# Exploring a minibinder for a GNAT family acetyltransferase

The starting design is a helical, 92-residue minibinder set against a GNAT family acetyltransferase from Lachnospiraceae. Nothing here has been made or tested in a lab: all structures and binding effects are predictions.

Target sequence: MITDHNLPLNYIKKENLTGSYQGMRFMFTKEEEGLLVYIWPEPYCFEKTEDAKKTAKLFDFSEEGKLAAIDWMNEQYQARKSEWQSAVDY

Starting binder: SLKERIRIILQLLKELAKGGNPPIQSFVDKVREKALDPNLTAADMKELMKREKKKIIKYFDVLIGENGSAAYIYLKISFVRKVDKAIAILDQ

Backbone model:
Amino acid sequence: MITDHNLPLNYIKKENLTGSYQGMRFMFTKEEEGLLVYIWPEPYCFEKTEDAKKTAKLFDFSEEGKLAAIDWMNEQYQARKSEWQSAVDY
Amino acid sequence: SLKERIRIILQLLKELAKGGNPPIQSFVDKVREKALDPNLTAADMKELMKREKKKIIKYFDVLIGENGSAAYIYLKISFVRKVDKAIAILDQ
């Protein structure tokens, strides 16, 4: 599962932070005052992935909001597991 | 050939992904994605790896500044060494 210790807000406030977890790609971005999180399945980066394949959710730009975002991402991973698992075979 | 060099590079980078660090996994996935481009040149892959390497270095520098962990320092050094080796393979 995704954990918070490798996802620093001090990086995210200046740069988009992309990551991958077992077929689920994600991006953290600062949107005005919030932490906007995108998730989408492999194999393409954010820019090449159709918007219809992306799911987004906005959280507070704070350690509490980051923890909520990570919980949401782990819930999405488990709830939609077949979407993520089909993408890992390359 | 370029195709063979890419295979060697992907095998080399696979070891980085074993650590379970999601940003490093994202780096490796971006290289794999680029390898699917039928018009790929060595210069294109080299540029991608150099650009993405800089992002991962910045990421580690923030982690190290926040935590001061020897483990993050070793991970940064290991990452840089493997990526530099991969870039050198493209120059062969």
């Amino acid at each position: 599962m995704i954990t918070d210790h490798n996802l620093p807000l001090n990086y995210i406030k200046k740069e988009n932070l992309t990551g991958s977890y077992q077929g689920m790609r994600f991006m953290f971005t600062k949107e005005e005052e919030g932490l906007l999180v995108y998730i989408w399945p492999e194999p393409y980066c954010f820019e090449k992935t159709e918007d219809a394949k992306k799911t987004a959710k906005l959280f507070d730009f704070s350690e509490e909001g980051k923890l909520a975002a990570i919980d949401w991402m782990n819930e999405q991973y488990q709830a939609r597991k077949s979407e993520w698992q089909s993408a890992v075979d390359y | 050939s370029l195709k063979e060099r890419i295979r060697i590079i992907l095998q080399l980078l696979k070891e980085l992904a074993k650590g379970g660090n999601p940003p490093i996994q994202s780096f490796v996935d971006k290289v794999r994605e680029k390898a699917l481009d039928p018009n790929l040149t060595a210069a294109d892959m080299k540029e991608l790896m150099k650009r993405e390497k800089k992002k991962i270095i910045k990421y580690f520098d923030v982690l190290i500044g926040e935590n001061g962990s020897a483990a993050y320092i070793y991970l940064k050094i290991s990452f840089v060494r493997k990526v530099d080796k991969a870039i050198a393979i493209l120059d062969q």

The binder's helix 2 lies across the target's strand residues L17 to S20, R25 and F26, and reaches the loop from E42 to C45. Helix 3 rests against the target's N6, P8, N10 and Y11, while Y72 on helix 4 hydrogen-bonds to the target's H5 and N6.

All mutations are in the binder, and each variant is compared with the parent sequence, the best design up to that point.

## What happens with S26G, K30E and R32K?

This variant is a better predicted binder and becomes the parent sequence. All three mutations lie on helix 2. S26 and K30 both hydrogen-bonded to the target's T18; now G26 only brushes the strand, and E30 forms a salt bridge with the target's R25. K32 rests on the target's Y90, as the arginine did.

Putting a negative charge in place of a positive one beside an arginine plausibly helps, but the three mutations arrive together and none can claim the credit.

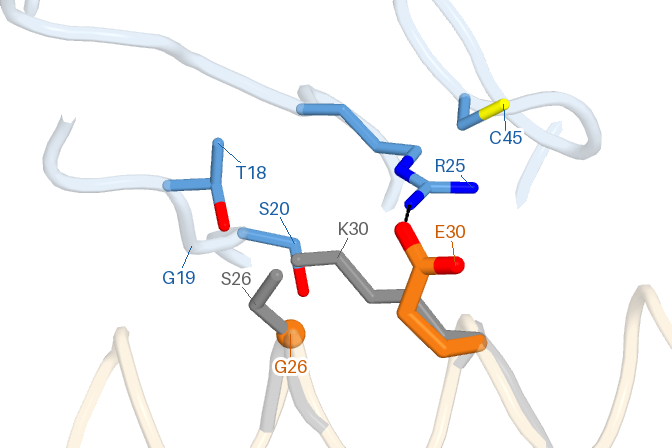
S26G and K30E beside the target's T18, G19, S20 and R25, with old side chains gray, new ones orange and target residues blue. Throughout, dashed lines are the polar contacts of just the one model drawn; the text counts only contacts that most of the models share.

## How do D29L, K55E and L63K fare?

The variant is predicted to bind far worse, and no reliable pose emerges. In the parent sequence, D29 on helix 2 hydrogen-bonds to the target's S20, which a leucine side chain cannot do. On helix 3, L63 sits against the target's N6 and P8, while K55 only grazes Y11. Losing a polar bond or putting a charge against a proline ring could each be costly.

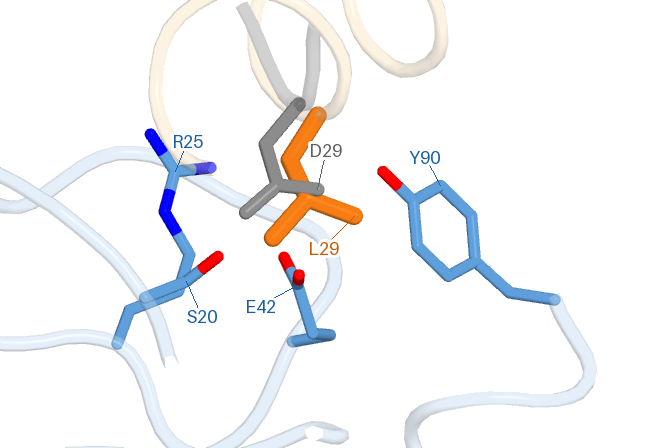
D29L, laid onto the earlier design's pose, with the target's S20, R25, E42 and Y90.

## What do Q25M, Y59H and L63Y do?

They give a much poorer predicted binder, again without a dependable pose. Q25 on helix 2 has little contact to lose. Y59 on helix 3, however, hydrogen-bonds to the backbone of the target's N6 and nestles among N6, P8, Y11 and L17. Histidine may be too short to do both jobs, and a tyrosine replacing L63 may crowd the target's P8. The effects cannot be separated.

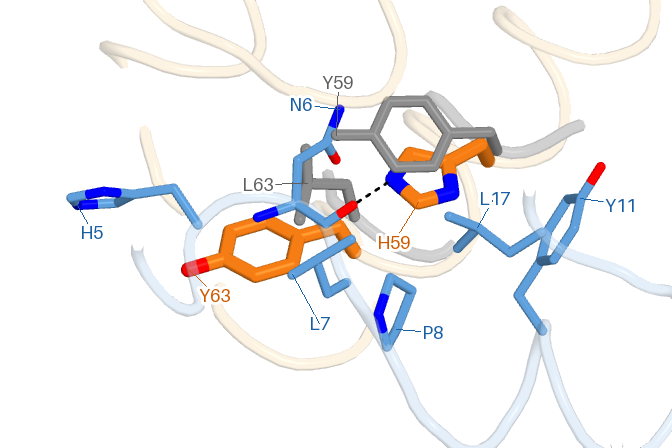
Y59H and L63Y with the target's H5 to P8, Y11 and L17.

## What is the effect of E66I?

Predicted binding is worse. E66 on helix 3 lies against the target's N10 and hydrogen-bonds to it, whereas isoleucine only skims P8 and N10. The exposed amide of N10 seems to prefer a polar partner long enough to reach it.

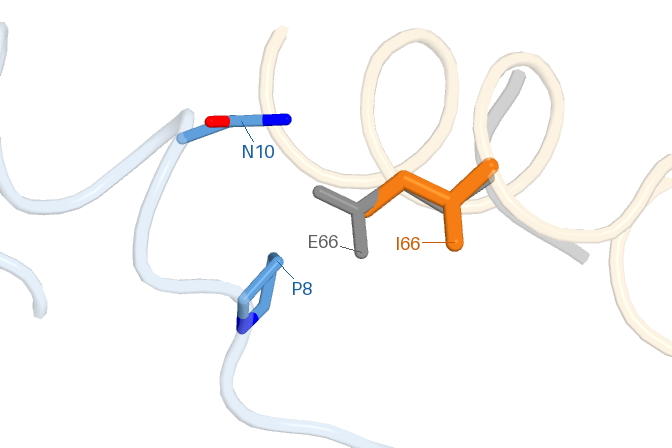
E66I next to the target's P8 and N10.

## How does E33Y compare?

It is a poorer predicted binder. From helix 2, E33 forms salt bridges with the target's R25 and K48, hydrogen-bonds to the backbone of C45, and lies against Y44 and C45. Tyrosine keeps only the contact with Y44, and the binder's L36 also leaves the target's Y90. An aromatic ring apparently cannot repay the loss of a well-placed negative charge.

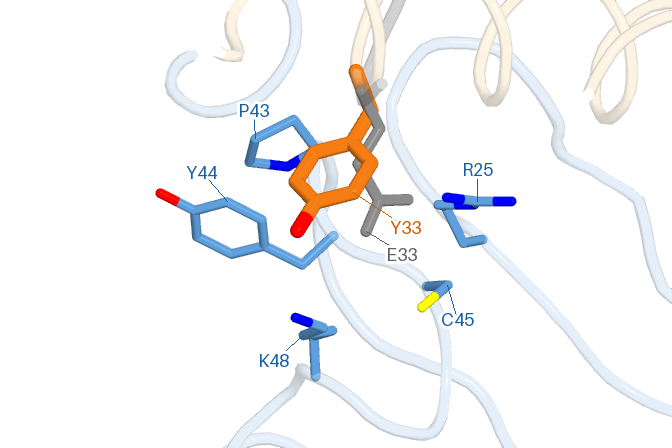
E33Y among the target's R25, P43, Y44, C45 and K48.

## What does P23V change?

The variant is predicted to bind better, so V23 joins the parent sequence. Near the start of helix 2, valine leans on the target's L17 just as proline did. The gains appear next door: the binder's N21 now hydrogen-bonds to the target's N6, and P22 settles against that same residue. Removing proline's backbone constraint may let this turn fit more closely while keeping a compact hydrophobic contact.

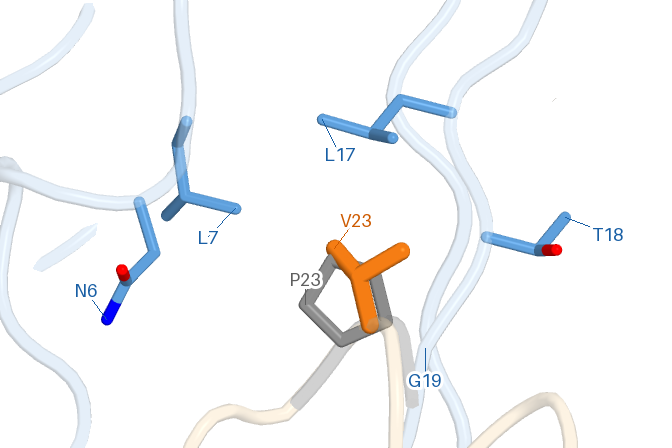
P23V with the target's N6, L7, L17, T18 and G19.

## Where does V23L lead?

It leads to a far poorer predicted binder, and valine stays. Leucine still meets the target's L17, and the binder's L36 picks up the target's P43, but the hydrogen bond from the binder's N21 to N6 disappears. The longer side chain may shift the start of helix 2, though these modest contact changes do not fully explain so large a drop.

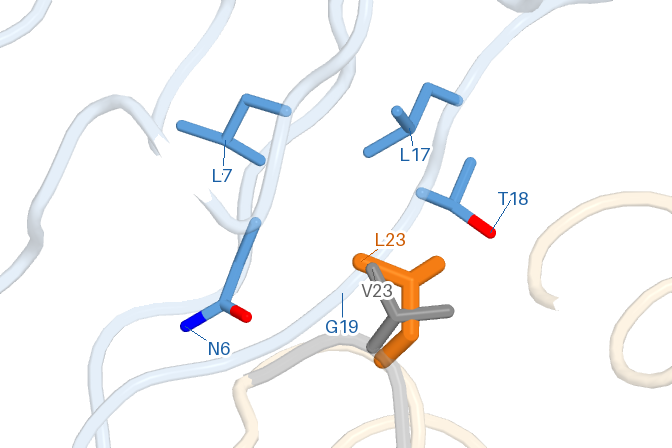
V23L with the target's N6, L7, L17, T18 and G19.

## What comes of V23Y, Q25Y and Y59T?

Predicted binding is much worse, with no trustworthy pose. On helix 2, large rings replace the valine facing the target's L17 and the glutamine grazing S20. On helix 3, threonine is probably too short for Y59's hydrogen bond to the target's N6 backbone or its broad contact with P8, Y11 and L17. Crowding in one place and a gap in another are both plausible causes.

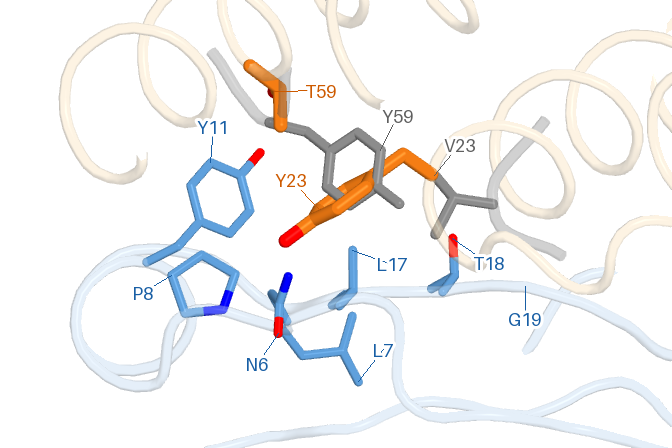
V23Y and Y59T with the target's N6, L7, P8, Y11 and L17 to G19.

## What about E30M, K32H and Y72Q?

Together they make a poorer predicted binder. In the current parent sequence, E30 only brushes the target's T18 and R25, and methionine does the same. H32 keeps lysine's contact with the target's Y90, though the binder's L36 loses its own.

The clearest direct loss is on helix 4, where Y72 hydrogen-bonds to the backbone of the target's H5 and the shorter glutamine hardly reaches H5 or N6. That may contribute, but it is not tested alone.

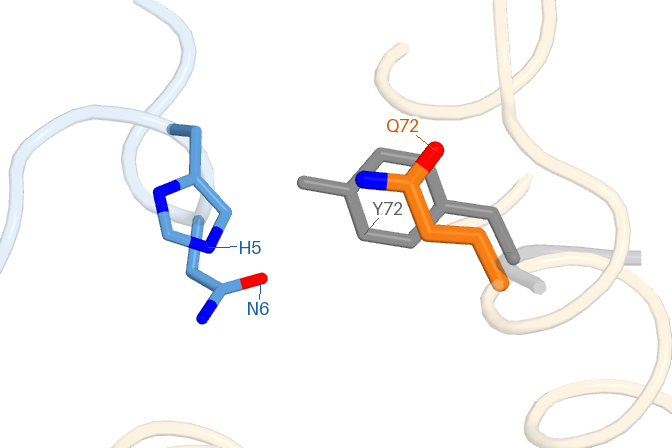
Y72Q beside the target's H5 and N6.

## How do N21E, E33D and K55H play out?

The variant is predicted to bind far worse. E21, in the loop before helix 2, retains asparagine's hydrogen bond to the target's N6, and position 55 remains marginal. D33 keeps the salt bridge with the target's R25 and the bond to the C45 backbone, but no longer rests on Y44 and C45, and its charge lies near the target's E42. The binder's P22 and D29 also lose contacts.

Aspartate may be too short to place the charge comfortably, although the other two mutations could share the blame.

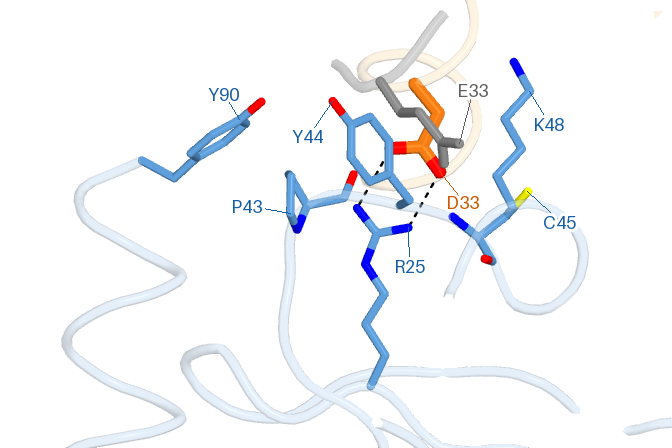
E33D with the target's R25, P43 to C45, K48 and Y90.

## What follows from Q25L, E30S and Y72L?

The result is a much poorer predicted binder. Helix 2 gains contacts, with L25 against the target's S20 and S30 hydrogen-bonded to R25. But L72 loses tyrosine's bond to the target's H5 backbone and finds no lasting contact. The binder's N21 also loses its bond to N6, and D29 its backbone bond to Y90. These losses may outweigh the additions.

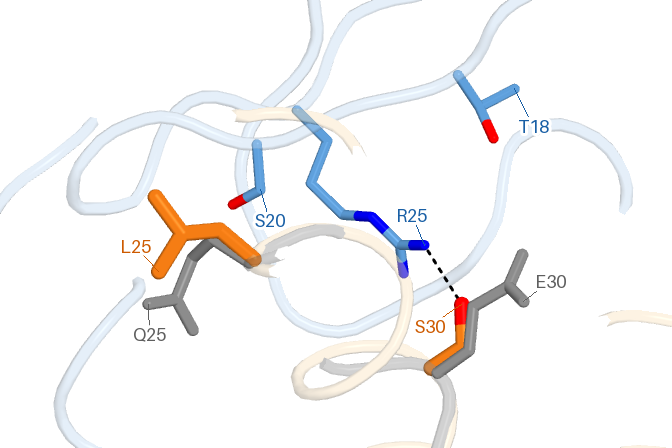
E30S and Q25L with the target's T18, S20 and R25.

## What does Q25N do on its own?

It is predicted to bind worse. Glutamine barely reaches the target's S20, whereas N25 and the neighboring G26 both make backbone hydrogen bonds to it. The contacts therefore do not explain the outcome. One possibility is that asparagine, which favors helices less than glutamine does, unsettles helix 2.

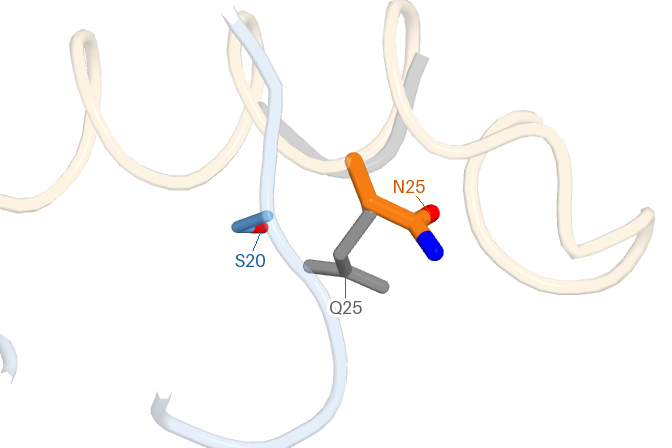
Q25N beside the target's S20.

## How does the binder respond to P22K, K32S and E33N?

Its predicted binding becomes far worse, and the pose is uncertain. In the parent sequence, P22 fits against the target's N6 and F26 and shares a backbone hydrogen bond with S20. Lysine puts a flexible, charged chain in place of that ring. Farther along helix 2, serine shortens the side chain resting on the target's Y90, and N33 lacks the charge to pair with R25. Any of these could matter.

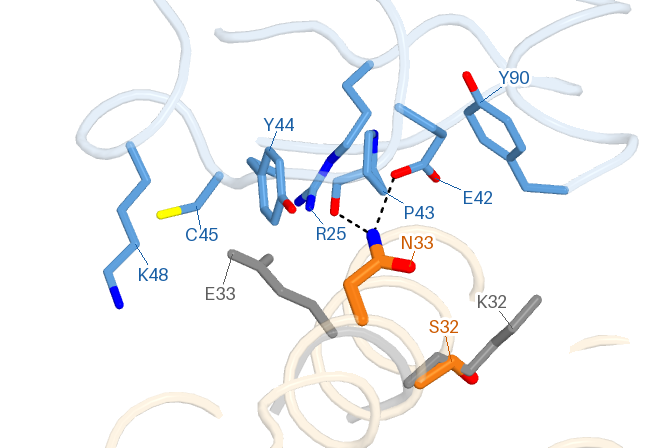
E33N and K32S with the target's R25, E42 to C45, K48 and Y90.

## What happens with E30D, L63A and E66P?

This is a far poorer predicted binder, with no well-defined pose. E30D shortens a side chain that has little contact. Alanine removes most of the L63 surface that meets the target's N6 and P8, and proline cannot supply E66's hydrogen bond to N10. Proline may also distort helix 3, though its share of the effect is unknown.

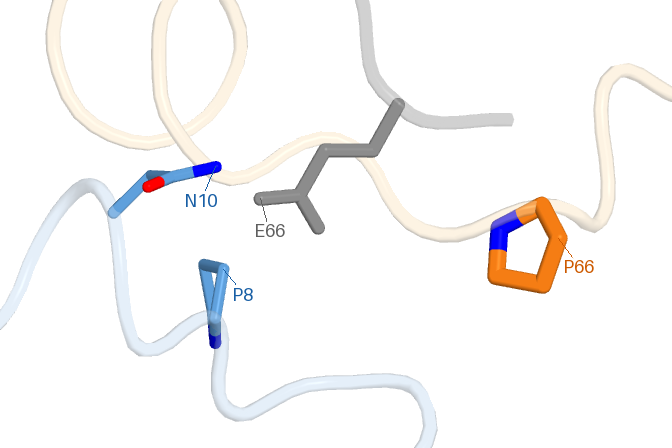
E66P, laid onto the earlier design's pose, with the target's P8 and N10.

## What is the effect of N21S?

The variant is predicted to bind worse. N21 lies against the target's N6 and hydrogen-bonds to it, while serine holds no steady contact. The binder's P22 loses its contact with N6 too. Serine is polar, but seems too short to hold this loop against the target.

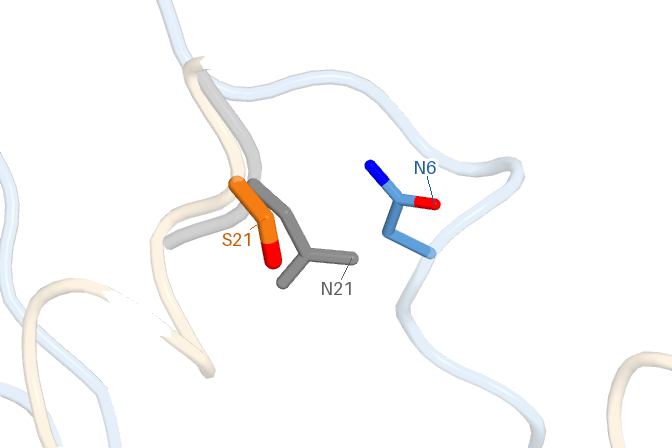
N21S beside the target's N6.

## What does F60L do?

It yields a better predicted binder and is carried forward. Neither phenylalanine nor leucine at this helix 3 position makes steady contact with the target, so the contacts offer no explanation. Leucine may suit the binder's own packing, indirectly helping its neighbor Y59.

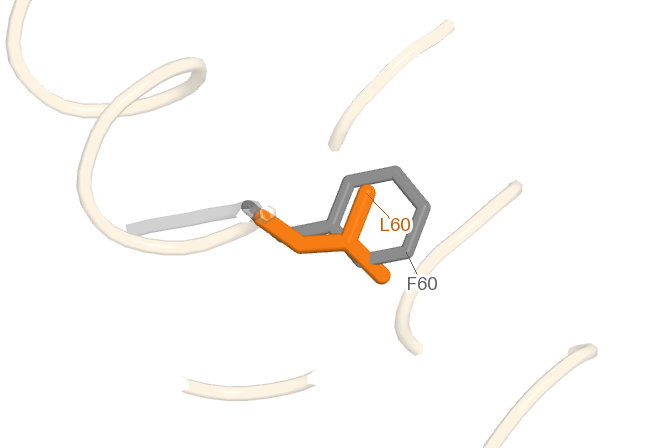
F60L, with no target residue close enough to be drawn.

## The final design

The F60L variant is the best overall, carrying P23V, S26G, K30E, R32K and F60L. It is predicted to bind far better than the starting design, with a confidently modelled interface.

Final binder: SLKERIRIILQLLKELAKGGNPVIQGFVDEVKEKALDPNLTAADMKELMKREKKKIIKYLDVLIGENGSAAYIYLKISFVRKVDKAIAILDQ

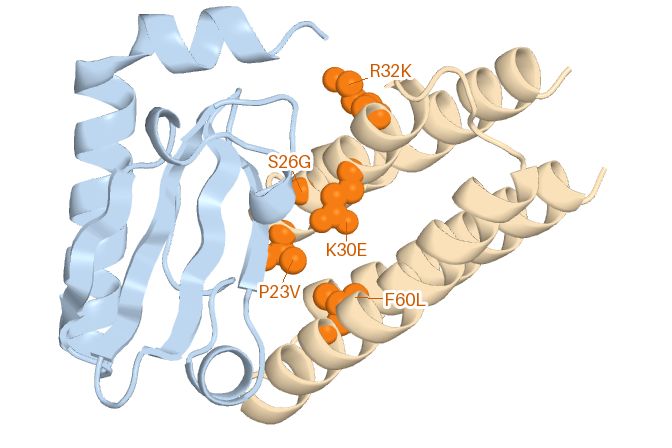
The final complex, with the target pale blue, the binder pale orange and side chains that differ from the start as orange spheres.

## What this target wants from a binder

Around helix 2, the predictions favor a polar side chain at 21 that reaches the target's N6, a compact valine at 23 against L17, and glutamate at 33 to pair with R25 and meet the Y44–C45 loop. On helix 3, they favor a hydrogen-bonding residue at 66, such as glutamate, facing the target's N10. Single mutations support each of these, along with glutamine over asparagine at 25 and leucine over phenylalanine at 60.

Other preferences rest on combined mutations and are less certain: P22 against the target's F26, D29 bonding to S20, L63 against P8, and tyrosines at 59 and 72 reaching the N6 and H5 backbone. Though never varied, the binder's K58 pairs with the target's E15, and V62 covers P8, N10 and Y11.

The predictions argue against extra bulk at 23, a shortened side chain at 21, and trading the glutamates at 33 or 66 for aromatic or hydrophobic residues. Added contacts alone do not guarantee better predicted binding.